Designing a minibinder against the flagellar chaperone FliS

The target is FliS, a flagellar secretion chaperone from Bacillales that escorts flagellin before its export. The site is a mostly helical surface with both hydrophobic and charged side chains.

Target sequence: MIQSQRNKYMENTVQNATPAQLLIMLIDGATRFCKMGISAIEQKNHAEANLNLGKVQDIVSELIITLDRESSVADGLLRLYEYFNFRLTEANIQKKVEPAQEVLGYLLELKEVWIQAAKSSLAGPAASNVLQHG

Starting minibinder, 81 residues in three helices: MNEAAKIVLRLLQLLERVIKRRRERNGGDEEDDELIEELEEQIADIKENPDEFDDDAENTLVFGVVEDLHKQYKKVYKLAQ

Modelled complex:
């Protein structure tokens, strides 16, 4: 039986990704699952909410496990990730969107930080206000 | 202020806001108070001394927070699906 070429293609893409790209992939995935979990709560689909909010927590837990504890921002990031898991648990147990909406907002801010960092690293010395389009 | 300094400031400010929110909900925690003080000092230092900010070192800092992540690329792929 032939393995799906899609799975092989995606594995090769992830294997060649930079650390920033991998981090963005995880945060983007967490954002998608968080939105799906919120939508599921709004539609009173508790099984789907459970599944998707759990996937967000799986991603957050991986970010905790892979955190470089020697980084000067590590303690802050750990507290932030712990807060995400706490609020996601509250959203899922109480079937309330507000805790998950809070986490989604922070995930989007975090995603933007990583995107800007990756863009700055790739743009090199010429990155400046010249890229401003007005 | 250089672009790397702006990026790190955004991260530190986000961390401060989230930890302050956590403190409000949990009724106070000495570790949270100490961390908030450290974050406020880091934020102030960057704002007061932006020319001392090393772009390459801070980009390494930001991406280094998940350095081992690439070693787990198969798990990253599965998690992001």
């Amino acid at each position: 039986m032939i393995q799906s070429q899609r799975n092989k293609y995606m594995e090769n893409t992830v294997q060649n990704a930079t650390p920033a790209q991998l981090l963005i992939m995880l945060i983007d995935g967490a954002t998608r699952f968080c939105k799906m979990g919120i939508s599921a709560i709004e539609q009173k689909n508790h099984a789907e909410a459970n599944l998707n909010l759990g996937k967000v927590q799986d991603i957050v837990s991986e970010l905790i496990i892979t955190l470089d504890r020697e980084s000067s921002v590590a303690d802050g990031l750990l507290r932030l990730y712990e807060y995400f898991n706490f609020r996601l648990t509250e959203a899922n147990i109480q079937k309330k969107v507000e805790p998950a909406q809070e986490v989604l907002g922070y995930l989007l801010e975090l995603k933007e930080v990583w995107i800007q960092a990756a863009k700055s690293s790739l743009a090199g010395p010429a990155a400046s206000n010249v890229l401003q389009h007005g | 202020m250089n672009e790397a300094a702006k990026i790190v400031l955004r991260l530190l400010q986000l961390l401060e806001r989230v930890i302050k929110r956590r403190r409000e909900r949990n009724g106070g925690d000495e570790e949270d108070d100490e961390l908030i003080e450290e974050l406020e000092e880091q934020i102030a230092d960057i704002k007061e001394n932006p020319d001392e900010f090393d772009d390459d070192a801070e980009n390494t800092l930001v991406f280094g927070v998940v350095e081992d992540l690439h070693k787990q690329y198969k798990k990253v792929y599965k998690l992001a699906q």

Every structure and effect described here comes from computational prediction, and binding was never measured. Each candidate adds mutations to the parent sequence, the best design so far, and is compared with it.

What does R10->D + E31->P do? The candidate is expected to bind about as well as the parent sequence. Binder R10 only grazes target E112, V113 and Q116, and aspartate retains just a light touch on V113. Proline removes binder E31's salt bridge to target R79, which seems dispensable, perhaps because binder D29 and D32 also pair with that arginine.

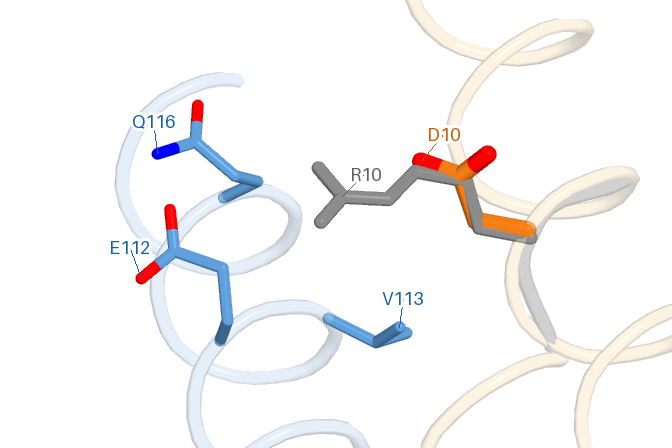
R10->D near target E112, V113 and Q116, with the old side chain gray, the new one orange and target residues blue. Dashes in these pictures mark polar contacts in a single prediction; the description keeps to bonds found in a majority of the models.

How does E31->Y + V65->Y fare? No change in binding is predicted. The salt bridge from binder position 31 is lost again. Binder V65 lies against target L77 and shares a backbone hydrogen bond with target D68, while tyrosine leans on target P19 and L23 instead, apparently an even trade.

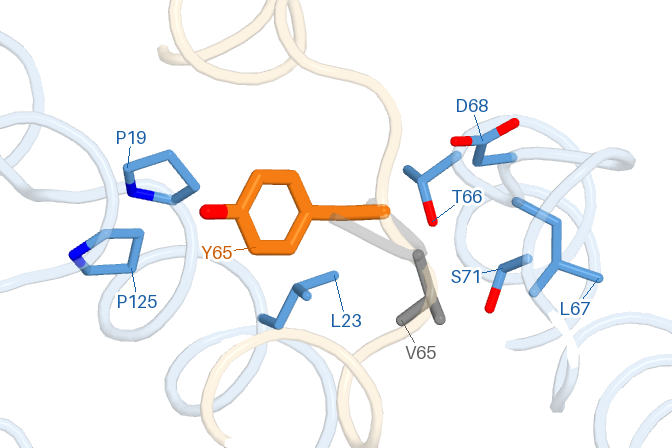
V65->Y with target P19, L23, T66, L67 and D68.

What follows from L35->E + V62->A? This is expected to be a much weaker binder. Binder L35 rests against target D75 and R79; glutamate forms a salt bridge with R79 and a hydrogen bond to the target G76 backbone. Alanine gives up binder V62's contact with target W114. The new polar bonds may be poor compensation for lost hydrophobic surface, though either mutation could be responsible.

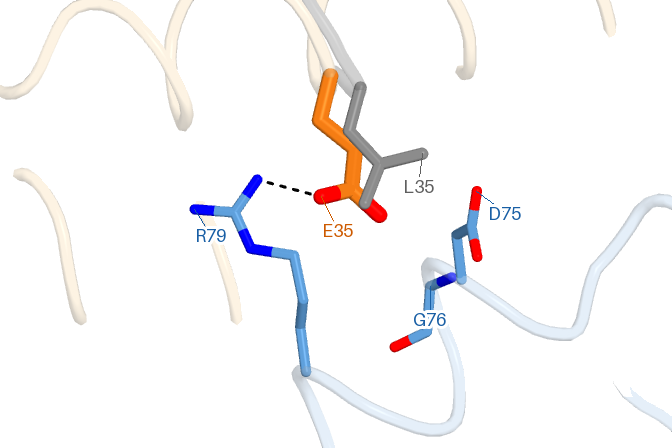
L35->E beside target D75, G76 and R79.

Does Y77->F + Q81->N make a difference? Expected binding stays level. The ring at binder position 77 still covers target M10 and V14 and adds E11, suggesting that the hydroxyl contributes little. The binder's terminal residue only skims the target near F33 in either form.

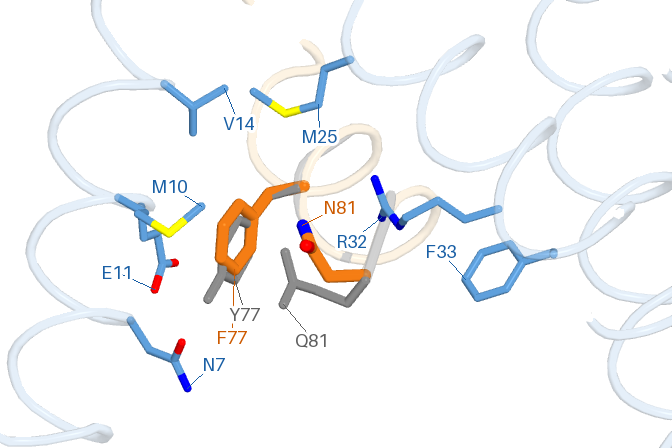
Y77->F + Q81->N with target M10, E11, V14, R32 and F33.

What about L61->F + A80->I? The prediction is for a comparable binder. Binder L61 hardly reaches target S71 and S72, whereas phenylalanine settles against S72 and V73. Isoleucine keeps binder A80's backbone hydrogen bond to target R32 and adds hydrophobic contact with target M25 and L26. The contacts do not explain why this brings no gain.

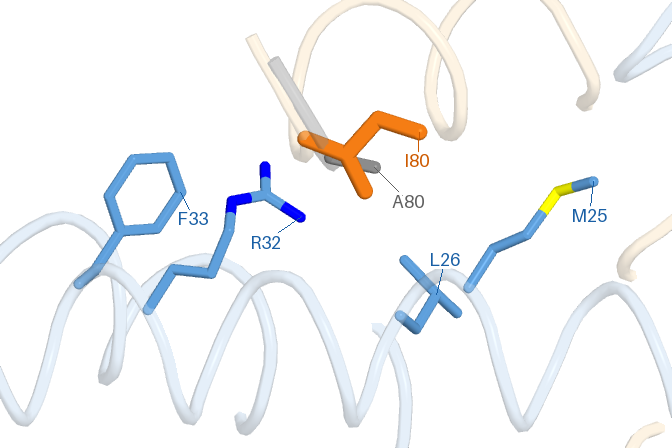
A80->I among target M25, L26, R32 and F33.

How does E31->D + V65->T compare? It is expected to match the parent sequence. Aspartate keeps the charge at binder position 31, but the shorter side chain loses the bridge to target R79. Threonine loosens binder position 65's contacts with target D68 and L77. Both positions appear tolerant.

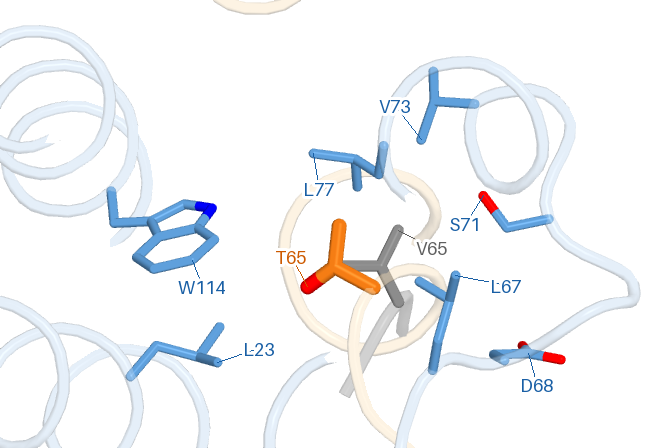
V65->T near target L23, L67, D68 and L77.

What is the effect of V18->N + Y73->F? A weaker binder is expected. Binder V18 nestles among target L80, Y83 and Y106. Asparagine hydrogen bonds to Y106 but loses Y83, and places a polar amide in hydrophobic surroundings. Phenylalanine preserves binder Y73's contacts with target V14 and Q15, so position 18 is the likelier, though unproven, cause.

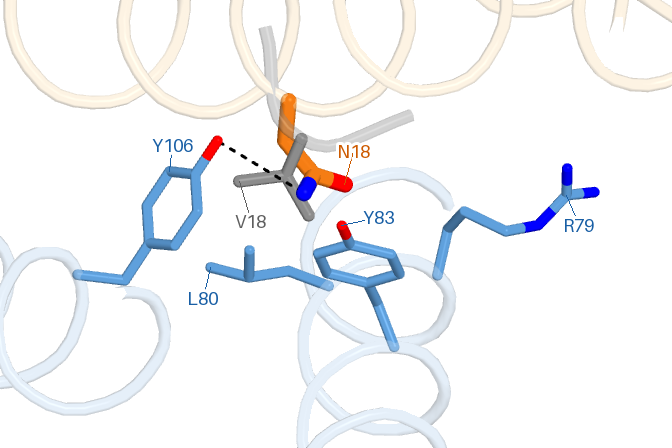
V18->N with target R79, L80, Y83 and Y106.

What happens with R21->N + A80->D? The candidate is expected to be a far weaker binder, and its pose shifts. Binder R21 lies along target Y83, whereas asparagine hydrogen bonds to target Y106. Aspartate at binder position 80 loses the backbone bond to target R32 and meets F33. A charge may be unwelcome where alanine and isoleucine fit, but the shift makes blame hard to assign.

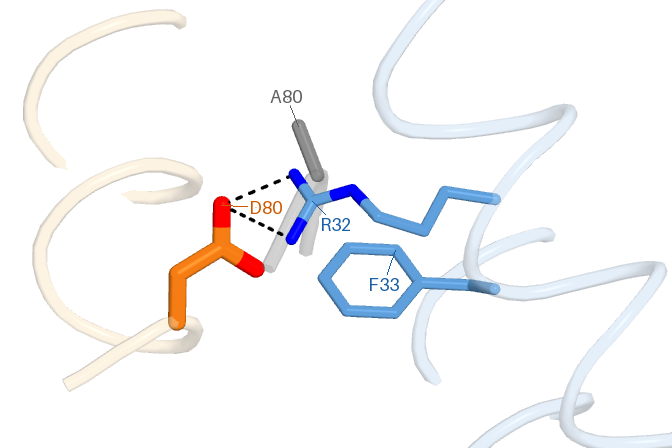
A80->D near target R32 and F33, with the old binder laid onto the new pose.

How does L14->M + R17->I turn out? It is expected to be a weaker binder. Binder L14 contacts target L80, Y106, E109 and L110, and methionine lets go of L80. Isoleucine cannot form binder R17's salt bridge to target E109. Poorer hydrophobic fit, the missing charge pair or both could account for the decline.

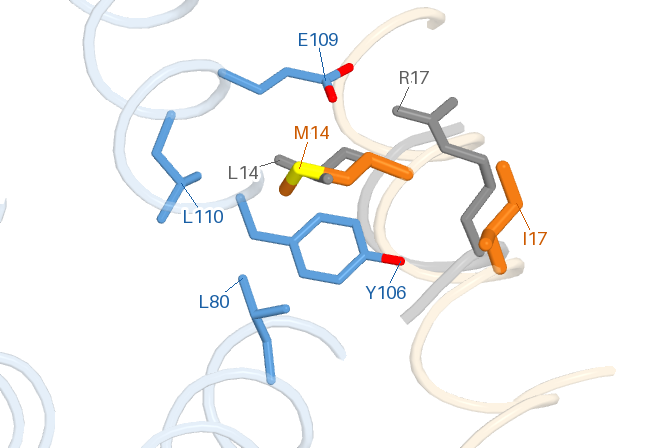
L14->M + R17->I facing target L80, Y106, E109 and L110.

What comes of E3->L + L79->F? Expect a much weaker binder. Binder position 3 is peripheral, only brushing target Q116 before and after. Binder L79, however, fits against target L26, D58 and E62, while phenylalanine scarcely reaches E62, and binder L69 and Y73 each lose a contact too. The rigid ring probably fails to fit the leucine's space.

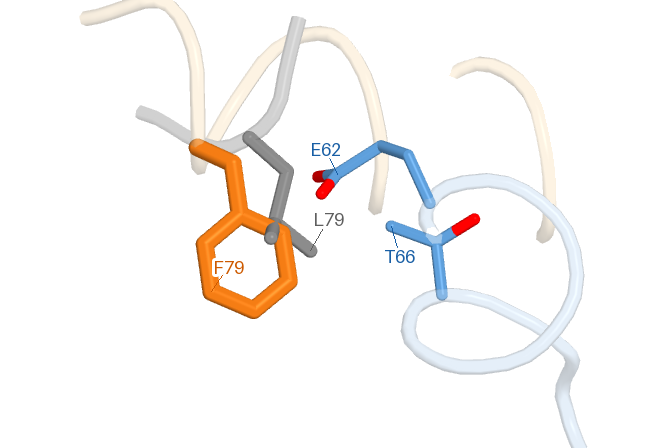
L79->F near target E62 and T66, with the old binder laid onto the new pose.

Does I19->V + Y77->F alter binding? No real difference is expected. Valine at binder position 19 still meets target R79, as isoleucine does. Phenylalanine at binder position 77 keeps target M10 and V14 and also touches N7 and E11. Both conservative swaps preserve the existing contacts.

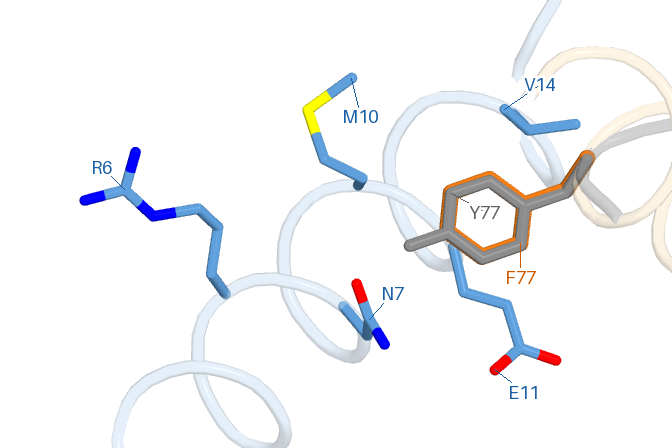
Y77->F against target N7, M10, E11 and V14.

Where does F63->L + V65->A leave the design? It is expected to be an equivalent binder. Leucine loses binder F63's contacts with target A20 and A117, and alanine retains only faint contact with target D68 and L77. Those interactions seem to carry little weight, and binder position 65 has now accepted large, polar and small side chains.

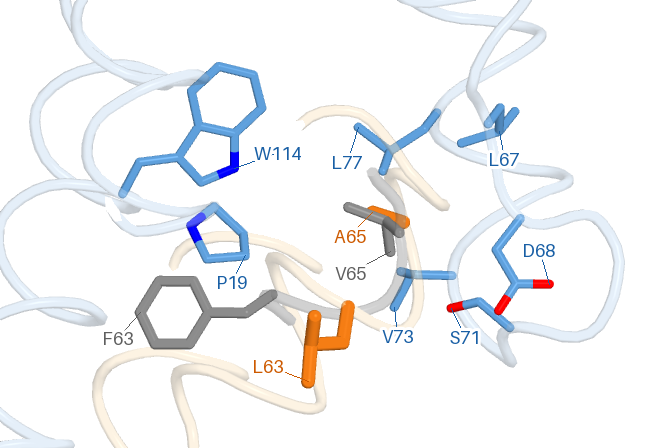
F63->L + V65->A near target P19, L67, D68 and L77.

What does R22->Y + E58->L bring? This candidate is expected to be a stronger binder, and it becomes the parent sequence. Binder R22 contacts target R79 and Y83, putting two positive charges close together. Tyrosine removes that repulsion, keeps both contacts and extends to target E82 and F86. Binder E58 has no lasting partner, whereas leucine reaches target A117 and L122. Either improvement in fit could contribute, and they are not tested separately.

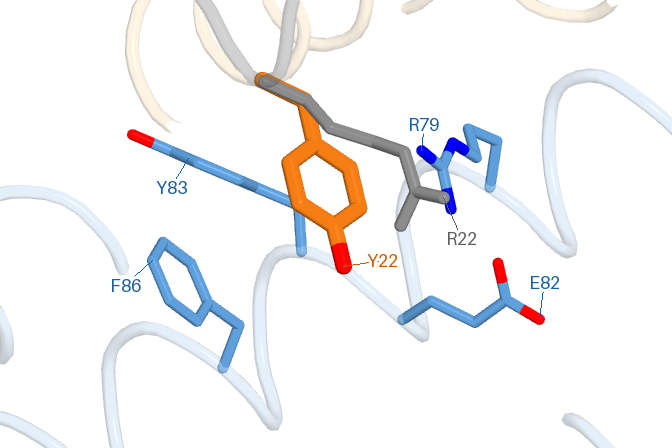
R22->Y with target R79, E82, Y83 and F86.

How does L12->A + Q72->K perform? It is expected to be a weaker binder than the new parent sequence. Alanine drops binder L12's slight contact with target V73. Binder Q72 only grazes target E62 and T66, while lysine forms a salt bridge with E62 and rests on T66. These local changes explain little, but binder Y22 also loses target E82 and F86, which may matter more.

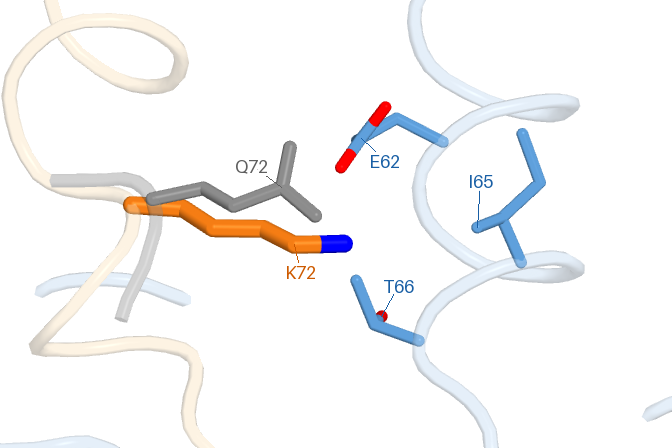
Q72->K beside target E62, I65 and T66.

What results from V66->A + A80->I? A stronger binder is expected, and both mutations join the parent sequence. Alanine keeps binder V66's contacts with target P19 and L23 using less bulk. Isoleucine at binder position 80 again adds target M25 and L26 while retaining the backbone bond to R32. Since A80->I brought no gain alongside L61->F, the benefit may depend on the smaller residue at 66 or on the changed parent sequence.

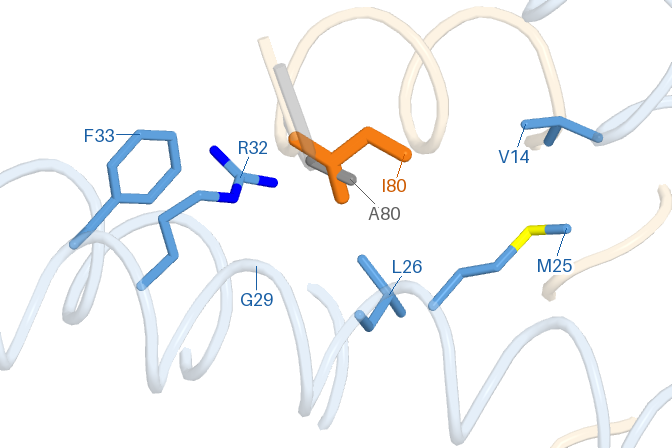
A80->I with target V14, M25, L26, R32 and F33.

What is the outcome of L35->S + V62->I? The design is expected to be a weaker binder. Serine gives up most of binder L35's contact with target D75, G76 and R79. Isoleucine at binder position 62 keeps target P19 and A20 but exchanges W114 for A117. As with L35->E + V62->A, the leucine and the W114 contact disappear together, so their roles cannot be separated.

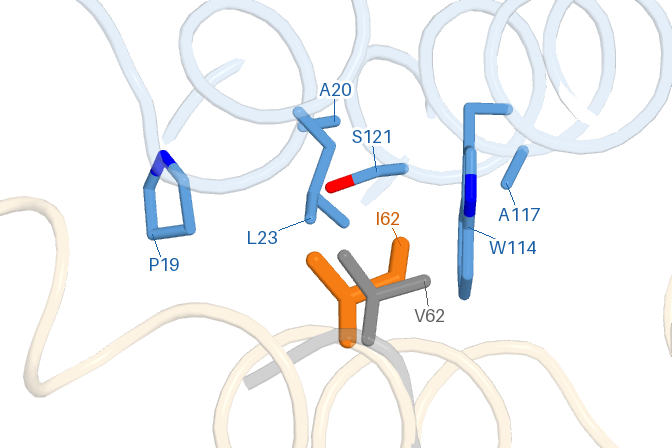
V62->I near target P19, A20, W114 and A117.

How does R17->K + Y77->F measure up? Binding is expected to hold steady. Lysine maintains binder R17's salt bridge to target E109. In this parent sequence binder Y77 hydrogen bonds to target N7; phenylalanine loses that bonding but still covers N7, M10, E11 and V14. A positive charge at 17 and an aromatic ring at 77 appear sufficient.

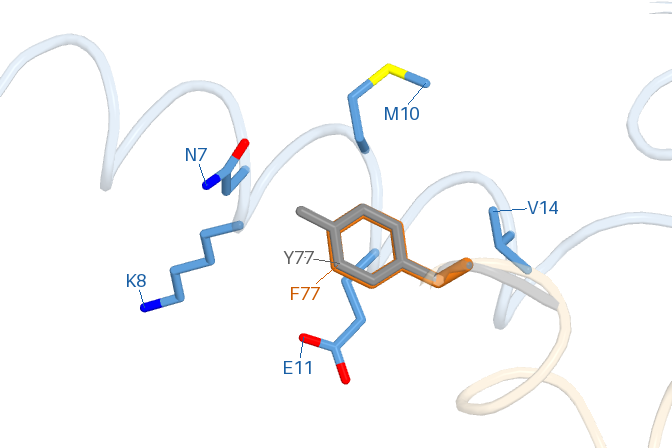
Y77->F alongside target N7, M10, E11 and V14.

What does L35->F + D68->A do? It is expected to be a much weaker binder. Both positions keep their partners: target D75, G76 and R79 for binder 35, and target T66 for binder 68. Nearby, though, binder I19 loses target G76, and binder Y22 loses target R79 and E82. The bulkier ring may disturb its neighbors, although D68->A could also contribute.

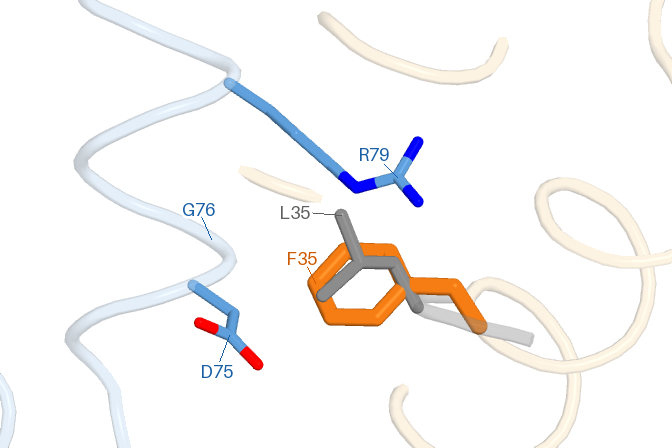
L35->F against target D75, G76 and R79.

The best design carries R22->Y + E58->L + V66->A + A80->I. It is expected to be a much stronger binder than the starting design, and its interface is modelled with confidence.

Final sequence: MNEAAKIVLRLLQLLERVIKRYRERNGGDEEDDELIEELEEQIADIKENPDEFDDDALNTLVFGVAEDLHKQYKKVYKLIQ

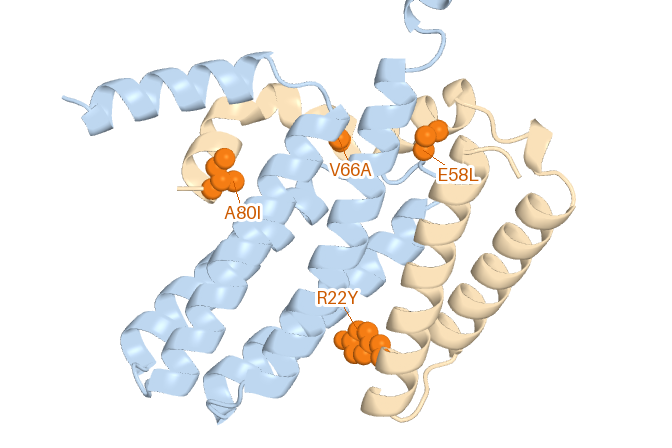
The final complex, with the target pale blue, the binder pale orange and side chains that differ from the start as orange spheres.

For this target, the predictions favor hydrophobic contact from the binder's first and third helices, with the caution that every mutation was tested in a pair. On the first helix they favor binder L14 and V18 against the patch around target L80 and Y106, arginine or lysine at 17 opposite target E109, and tyrosine at 22 across target R79, Y83 and F86. On the second helix, leucine at 35 looks best sized for target D75, G76 and R79, since candidates with charged, small polar or aromatic replacements are all predicted to be weaker.

On the third helix, the favored binder residues are L58 by target A117, V62 against target W114, a small A66 by target P19 and L23, an aromatic ring at 77 over target M10 and V14, and the aliphatic L79 and I80 around target L26. Binder positions 31 and 65 appear flexible. The predictions argue against a polar residue at binder position 18, a bulky ring at 35 or 79, and a negative charge at 80. They also discourage counting on a new salt bridge or hydrogen bond when hydrophobic contact is lost with it.